A histidine in a surface loop stands out at this site on bacterial 2-C-methyl-D-erythritol 2,4-cyclodiphosphate synthase, an enzyme of isoprenoid biosynthesis. Its ring can donate a hydrogen bond, accept one or lie against another side chain, and around it are mostly loops with polar and charged residues. The binder is a 72-residue minibinder that meets this surface with its second and third helices. All the structures and binding effects described here come from computer prediction, not laboratory measurement.

The target sequence: MEIRIGQGVDVHAFEAGGRLILGGIDVPHHSGLKAHSDGDALLHAITDAICGAMGRGDIGEFFPDTDSRWKGADSAQLLSRVVEVMKKEQWKILNIDSTVVTEQPKIGPYRQQIKERIAQILELPADAVGVKATTCEQMGFLGRGEGLMATAVVLISRFSS

The starting binder: RRVTRADLDALKEEAKGANLDEKTKRMLENIDRYLDAQGEEDDDGEEYLVYQRQMAKHFEELKAKVRAAAAQ

Modelled complex:
């Protein structure tokens, strides 16, 4: 059995008039994240973690230029395609853990919904998906509320021939 | 400094009949939904004050956009 770890980090600035989508869930907030797509920093970090675990780098290397669909693509759709590649290469996710770093909004009220949506996309039981939150204690650009950071770590496995 | 439900409700009254662009509508909806989710005046800690400054900045921007639209 081969086991690999992957890590992803994604950061986006807050923008007035945008939507805040995290883990596929629309989270009420006075701002959204500045992005070309839906700006789902959490799904982006998860996608990067999985791509990295497979030895494929990040989203850009994994889906370089097959067409212009990646511009404006739904983050859940992008992640689902990574799951399809994982299955084709016989990788399975053992678990994933993640952290959202932001002063606001409070993530706690949405954690269960976010866990369930991520688990649905990844085809995992919800208890294999960790979602946590913390602040920067008002320090730095995250602490000033200028943006949001998401991190993810994944453990994947495959039986060798 | 602190943006309250009453502040937002007053601005929503000013916005009635105005032709708001999509970004302005979303800004209004965002603050509305945020106030509903967070409750008002529940937390006066230092972290909450940082959040209030960011929301107050966006609320001032929103007020300017609503009032400009209402003047047309």
């Amino acid at each position: 059995m081969e086991i690999r770890i992957g890590q992803g980090v994604d950061v986006h600035a807050f923008e007035a008039g945008g939507r805040l989508i995290l883990g596929g869930i629309d989270v009420p907030h006075h701002s959204g994240l500045k992005a070309h797509s839906d700006g789902d920093a959490l799904l982006h970090a998860i996608t990067d973690a999985i791509c990295g675990a497979m030895g494929r780098g990040d989203i850009g290397e994994f889906f370089p230029d097959t067409d212009s669909r990646w511009k404006g693509a739904d983050s859940a759709q992008l992640l689902s395609r990574v799951v399809e590649v994982m299955k084709k290469e016989q990788w399975k996710i053992l678990n994933i853990d993640s952290t959202v770093v932001t002063e606001q909004p409070k993530i706690g009220p949405y954690r269960q919904q976010i866990k369930e949506r991520i688990a649905q996309i990844l085809e995992l039981p919800a208890d294999a998906v960790g979602v946590k939150a913390t602040t920067c204690e008002q320090m730095g650009f995250l602490g000033r509320g200028e943006g949001l950071m998401a991190t993810a770590v994944v453990l994947i496995s495959r039986f060798s021939s | 400094r602190r943006v309250t439900r009453a502040d937002l409700d007053a601005l929503k009254e000013e916005a009635k009949g105005a032709n708001l662009d999509e970004k302005t509508k979303r800004m209004l909806e965002n603050i509305d939904r945020y106030l509903d989710a967070q409750g008002e005046e529940d937390d006066d800690g230092e972290e909450y004050l940082v959040y209030q400054r960011q929301m107050a900045k966006h609320f001032e921007e929103l007020k300017a956009k609503v009032r400009a639209a209402a003047a047309q």

That histidine is the target's H30. Each mutant is made from the best design so far, the incumbent, and compared with it. Every swap is in the binder.

The binder's N30, in helix 2, hydrogen-bonds to the backbone of target G18 and rests against target H30. Is the N30L mutant predicted to bind less well than the incumbent? Yes, less well, and it cannot be placed on the target with confidence. Leucine is close to asparagine in size but has no amide, so it probably leaves that stretch of target backbone without a partner.

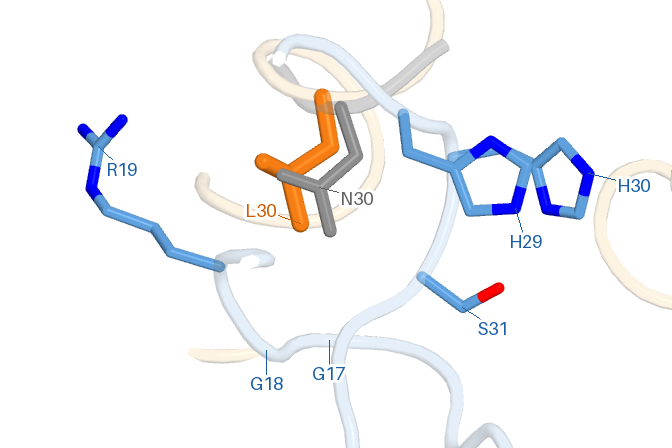
N30L near target G17, G18 and H30, with the old side chain gray, the new one orange and the target's residues blue. Each close-up shows one of several predicted models, with close polar atoms joined by dashes; only those that persist from model to model count as bonds in the text.

The binder's E46, at the start of helix 3, only grazes target Q138. Would E46P be expected to bind better or worse? Neither; about the same, so the incumbent stays. Proline grazes Q138 too, while the neighbouring binder E47 loses both its salt bridge to target K106 and its uncomfortable closeness to target E103. The first turn of a helix generally accommodates proline, which may explain the tolerance.

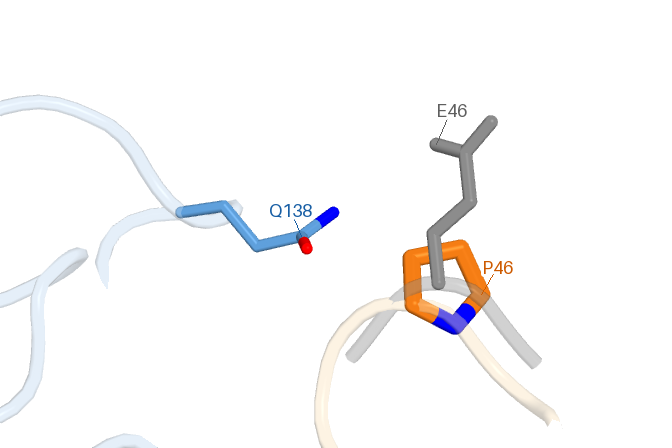
E46P beside target Q138.

Back in helix 2, the binder's M27 lies against target A16. Does M27T favour or disfavour binding in the prediction? It disfavours binding, and the binder's placement becomes uncertain. Threonine is shorter, more polar and less suited to a helix, so it may fail to reach the alanine's methyl group.

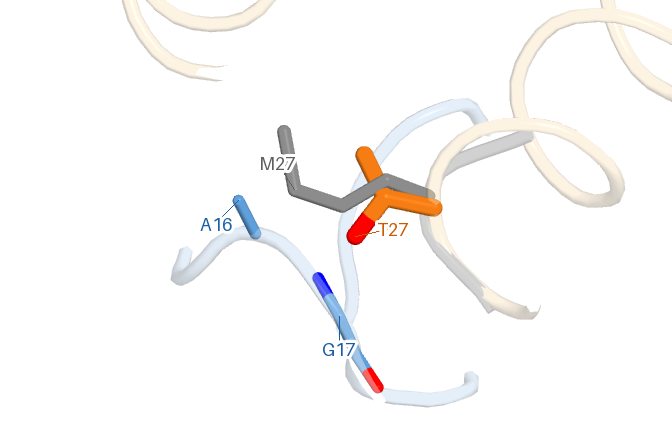
M27T near target A16 and G17.

Now take N30S, E46F, E47F and Y51R together. Binder N30 holds the target's G18 backbone, and E46 brushes target Q138. Binder E47 pairs with target K106 and touches Q138, while Y51 lies along target E103 and Q104 and hydrogen-bonds to the E103 backbone and to K106. Is this mutant predicted to bind less well? Yes, and no reliable arrangement of the complex emerges. Serine may be too short to do asparagine's job, but with both helices altered, no single swap can take the blame.

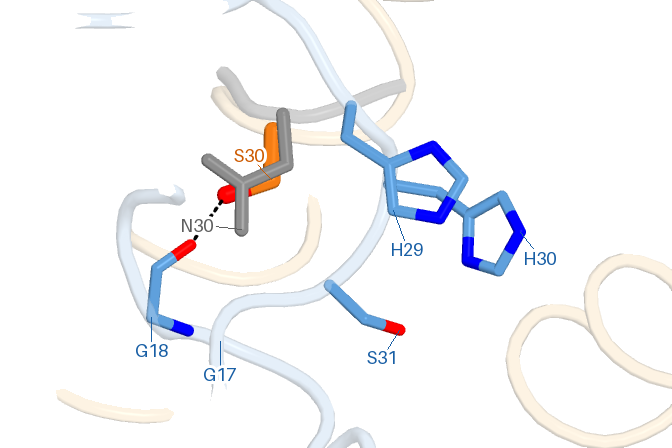
N30S near target G17, G18 and H30.

The binder's R33, in helix 2, forms a salt bridge with target D26 and leans on target P28. Would R33N be modelled as better or worse? Worse than the incumbent, with no dependable binding position. Asparagine gives up both length and charge, though this result cannot say whether either is essential.

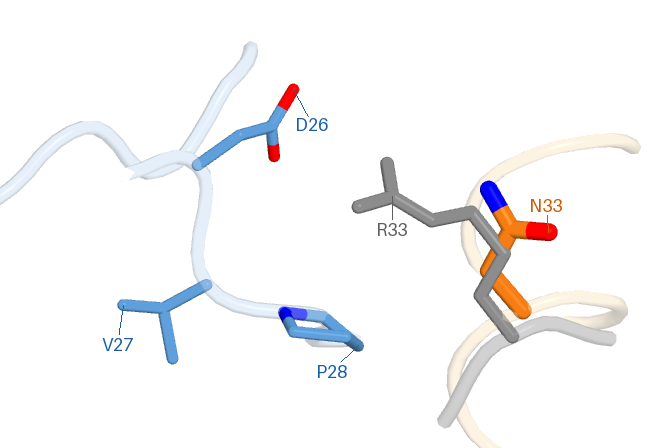
R33N near target D26, V27 and P28.

R33M replaces the same arginine, the partner of target D26 and P28, with a long, uncharged side chain. Is that predicted to help or hinder binding? It hinders, and again the position is in doubt. A flexible hydrophobic chain seems insufficient here, perhaps because this exposed edge prefers a long polar one. The starting design remains the incumbent.

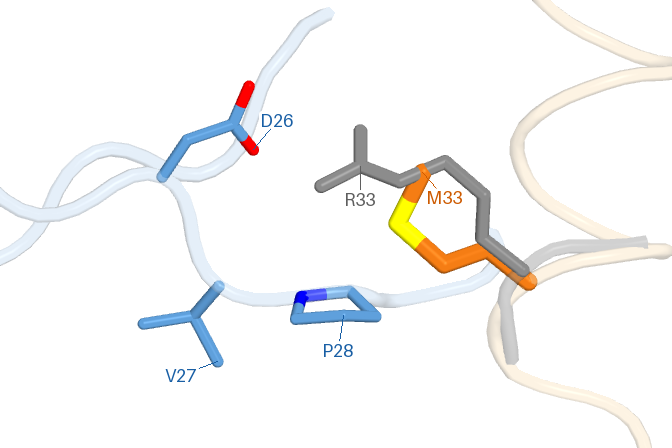
R33M laid onto the earlier design's pose, near target D26, V27 and P28.

Consider I31L with H58G. The binder's I31, in helix 2, just reaches target H30, while H58, in helix 3, touches target A16 and hydrogen-bonds to target H30 and S31. Is the mutant expected to bind less well? No, just as well, and neither swap is kept. Leucine makes the same faint contact, and glycine makes no lasting one. Binder Y51 now touches and hydrogen-bonds to H30 and no longer rests on target E103, and binder E47 loses its salt bridge. Either Y51 compensates, or H58 contributes less than its contacts suggest.

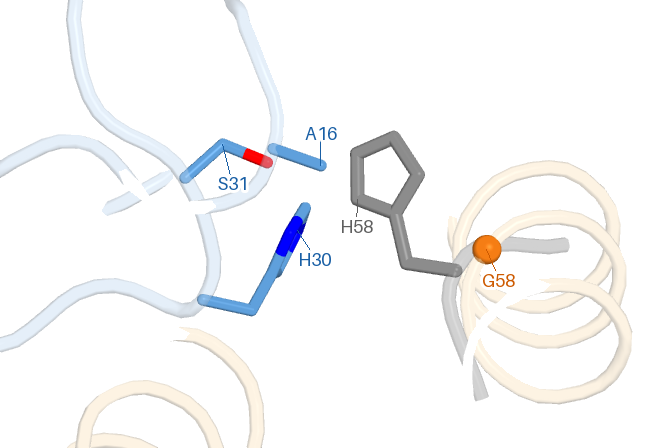
H58G near target A16, H30 and S31.

Another mutant combines I31V, R33E, Q38I and E46K. Binder I31 and E46 skim target H30 and Q138 respectively, R33 engages target D26 and P28, and Q38, in helix 2, has no persistent partner. Would the predicted binding be better or worse? Neither, so the incumbent holds. V31 still skims H30, I38 stays clear, E33 only brushes P28, and K46 gains a backbone hydrogen bond with Q138. Binder R26 loses its hydrogen bond to the target's G17 backbone, and E47 is no longer close to target E103. The contacts do not explain why glutamate passes where asparagine and methionine do not. The other swaps may compensate, but the D26 salt bridge is evidently dispensable in this setting.

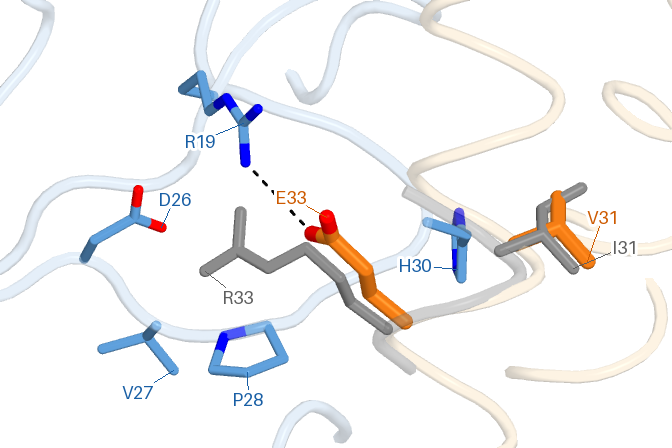
R33E and I31V near target D26, P28 and H30.

Return to the binder's H58, with its contacts to target A16, H30 and S31. Does H58D favour or disfavour computed binding? It favours binding by a large margin, and this mutant becomes the incumbent. Aspartate keeps the hydrogen bond to H30 but drops the one to S31, and binder Y51 comes away from target E103. A compact carboxylate is a strong acceptor for a histidine's NH, so it likely suits H30 better than another histidine does. One well-matched partner can outweigh a longer list of contacts.

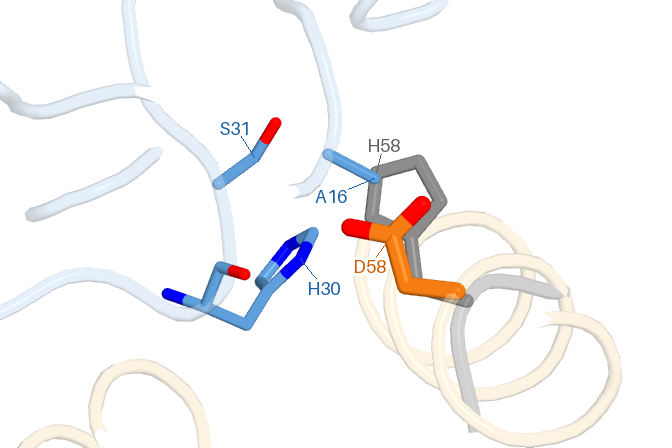
H58D near target A16, H30 and S31.

In this incumbent, the binder's Y51 rests on target Q104. Is Y51G predicted to bind less well? No, it binds better and is carried forward. Glycine only grazes target H30 and Q104, but binder V50 now settles against target E103. Removing the ring may let helix 3 seat more comfortably against that loop.

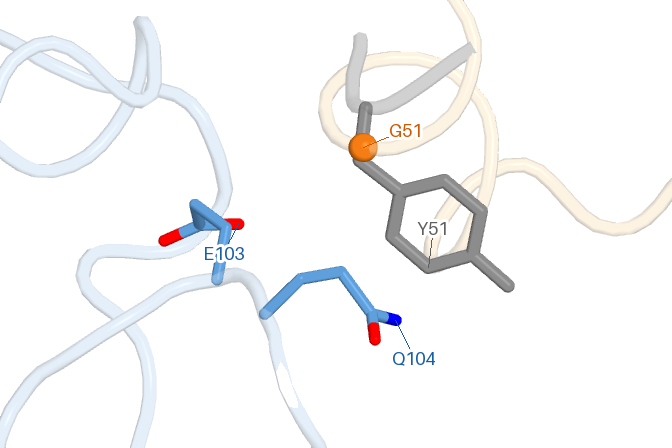
Y51G near target E103 and Q104.

E46P now comes paired with Y48V, also in helix 3. Binder E46 brushes target Q138, and Y48 lies against target K106. Would the pair be expected to bind better or worse? Better, and both swaps join the incumbent. Proline sits against Q138, while valine makes only light contact with target Q104 and K106. Binder E47 gains target T135, and V50 leaves Q138. Less bulk and a stiffer helix start could both help. E46P alone was neutral in a different background, so the credit cannot be assigned.

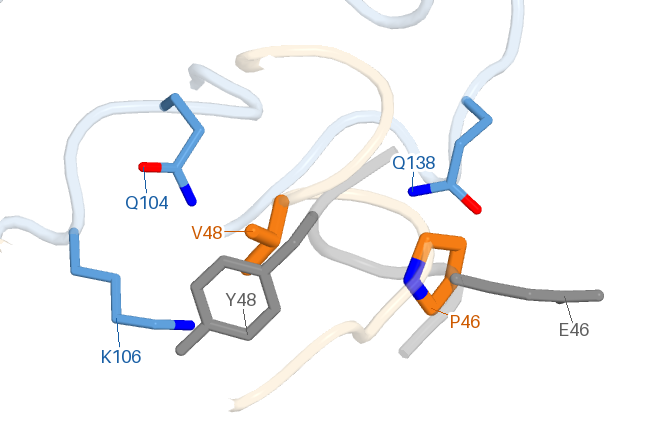
Y48V and E46P near target Q104, K106 and Q138.

R26Q, M27F, N30F and R33A all fall in helix 2. Binder R26 hydrogen-bonds to the target's G17 backbone and runs along G17, G18 and the like-charged R19. Binder M27 covers target A16, N30 meets G18 and H30, and R33 meets D26 and P28. Do these swaps favour or disfavour binding in the model? They disfavour it heavily, leaving no trustworthy placement, and are discarded. Large rings may crowd the target's loop just as polar anchors disappear, though the individual effects cannot be separated.

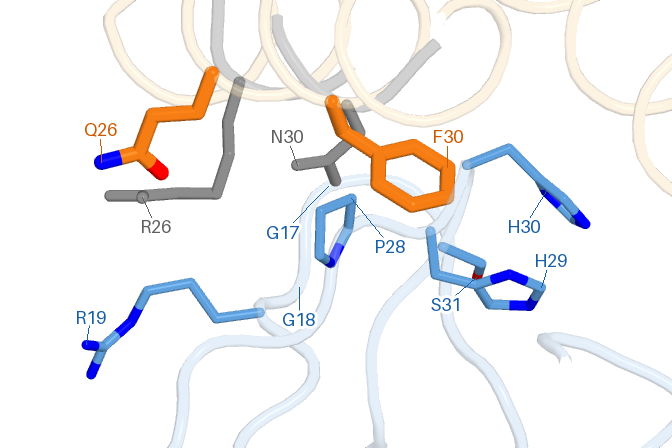
N30F and R26Q laid onto the earlier design's pose, near target G17, G18, R19 and H30.

The binder's E47 now touches target E103 and T135 and forms a salt bridge with K106. Is E47S predicted to bind less well? No, just as well, and the incumbent is unchanged. Serine retains only the E103 contact. Glutamate's attraction to the lysine may be offset by the nearby acid, making its removal an even trade.

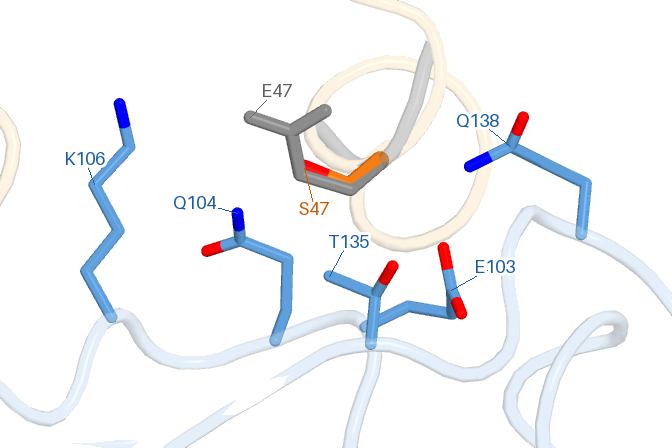
E47S near target E103, K106 and T135.

The binder's P46 sits against target Q138. Would P46H be computed to bind better or worse? Worse, so proline stays. Histidine keeps the contact and adds a hydrogen bond to Q138, binder V50 regains Q138, and binder R26 loses touch with target R19. These contacts do not account for the decline; the start of the helix may simply accommodate histidine less well.

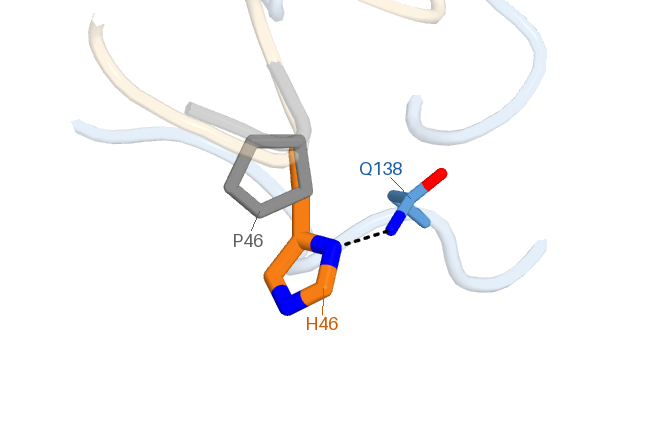
P46H beside target Q138.

In helix 3, the binder's Q54 hydrogen-bonds to the backbone of target R144 and touches G145. Is Q54G predicted to favour or disfavour binding? It does neither, and the incumbent stands. Glycine loses those contacts and just brushes target H30. The glutamine's hydrogen bond may be worth little more than the bonds to water it replaces.

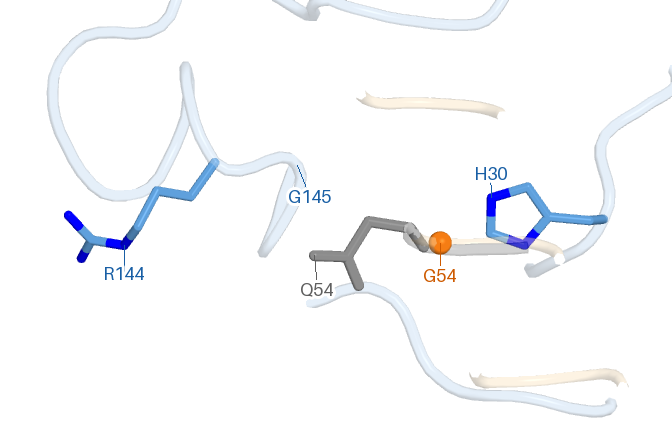
Q54G near target H30, R144 and G145.

Take G45D, E47S, L49R and Q54G together. Binder G45, in the loop before helix 3, and L49, within that helix, have no regular contact with the target. Binder E47 meets target E103, T135 and K106, and Q54 meets R144 and G145. Is this mutant expected to bind less well? No, it binds better and takes over as the incumbent. D45 forms a salt bridge with K106, while S47 hydrogen-bonds to that lysine and touches E103. R49 stays out of contact, G54 brushes H30, and binder V50 leaves R144. Moving the acid from position 47 to 45 plausibly serves K106 with less repulsion from E103. E47S and Q54G were each neutral alone, which points to G45D, L49R or the combination without isolating any.

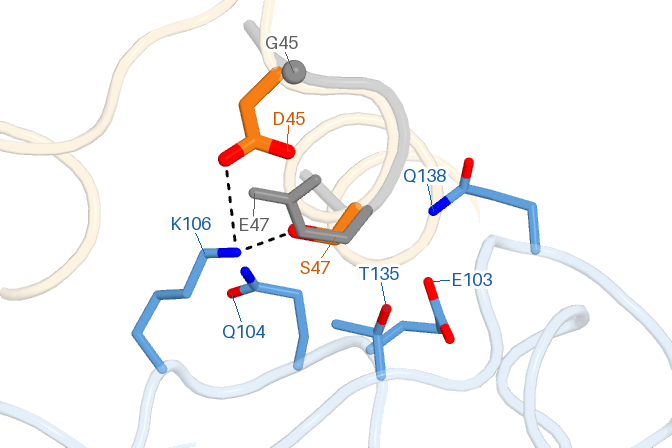
E47S and G45D near target E103, Q104 and K106.

This is the best design overall, predicted to bind far better than the start and with a confidently modelled interface. It carries G45D, E46P, E47S, Y48V, L49R, Y51G, Q54G and H58D.

The final binder: RRVTRADLDALKEEAKGANLDEKTKRMLENIDRYLDAQGEEDDDDPSVRVGQRGMAKDFEELKAKVRAAAAQ

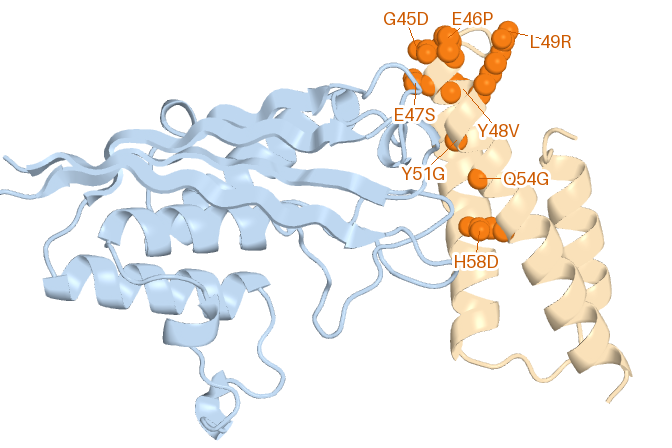
The whole final complex, with the target pale blue, the binder pale orange and the side chains that differ from the start as orange spheres.

The predictions favour a binder that surrounds target H30 with N30, Y34, M55 and, above all, a short acid at position 58. On helix 2, they favour asparagine at 30 for the target's G18 backbone and methionine at 27 for A16. Arginine at 33 is the safest partner for target D26 and P28, although its charge is not always required. Binder R26, Y34, A37 and M55 also line the interface, but none was tested alone.

Around helix 3, the predictions favour small side chains at 48 and 51, proline at 46 against target Q138, and V50 beside target E103. An acid at 45 with serine at 47 appears to suit target K106, while 54 can do without a side chain. They argue against leucine at 30, threonine at 27, asparagine or methionine at 33, histidine at 46, and keeping a bulky residue merely because it touches the target.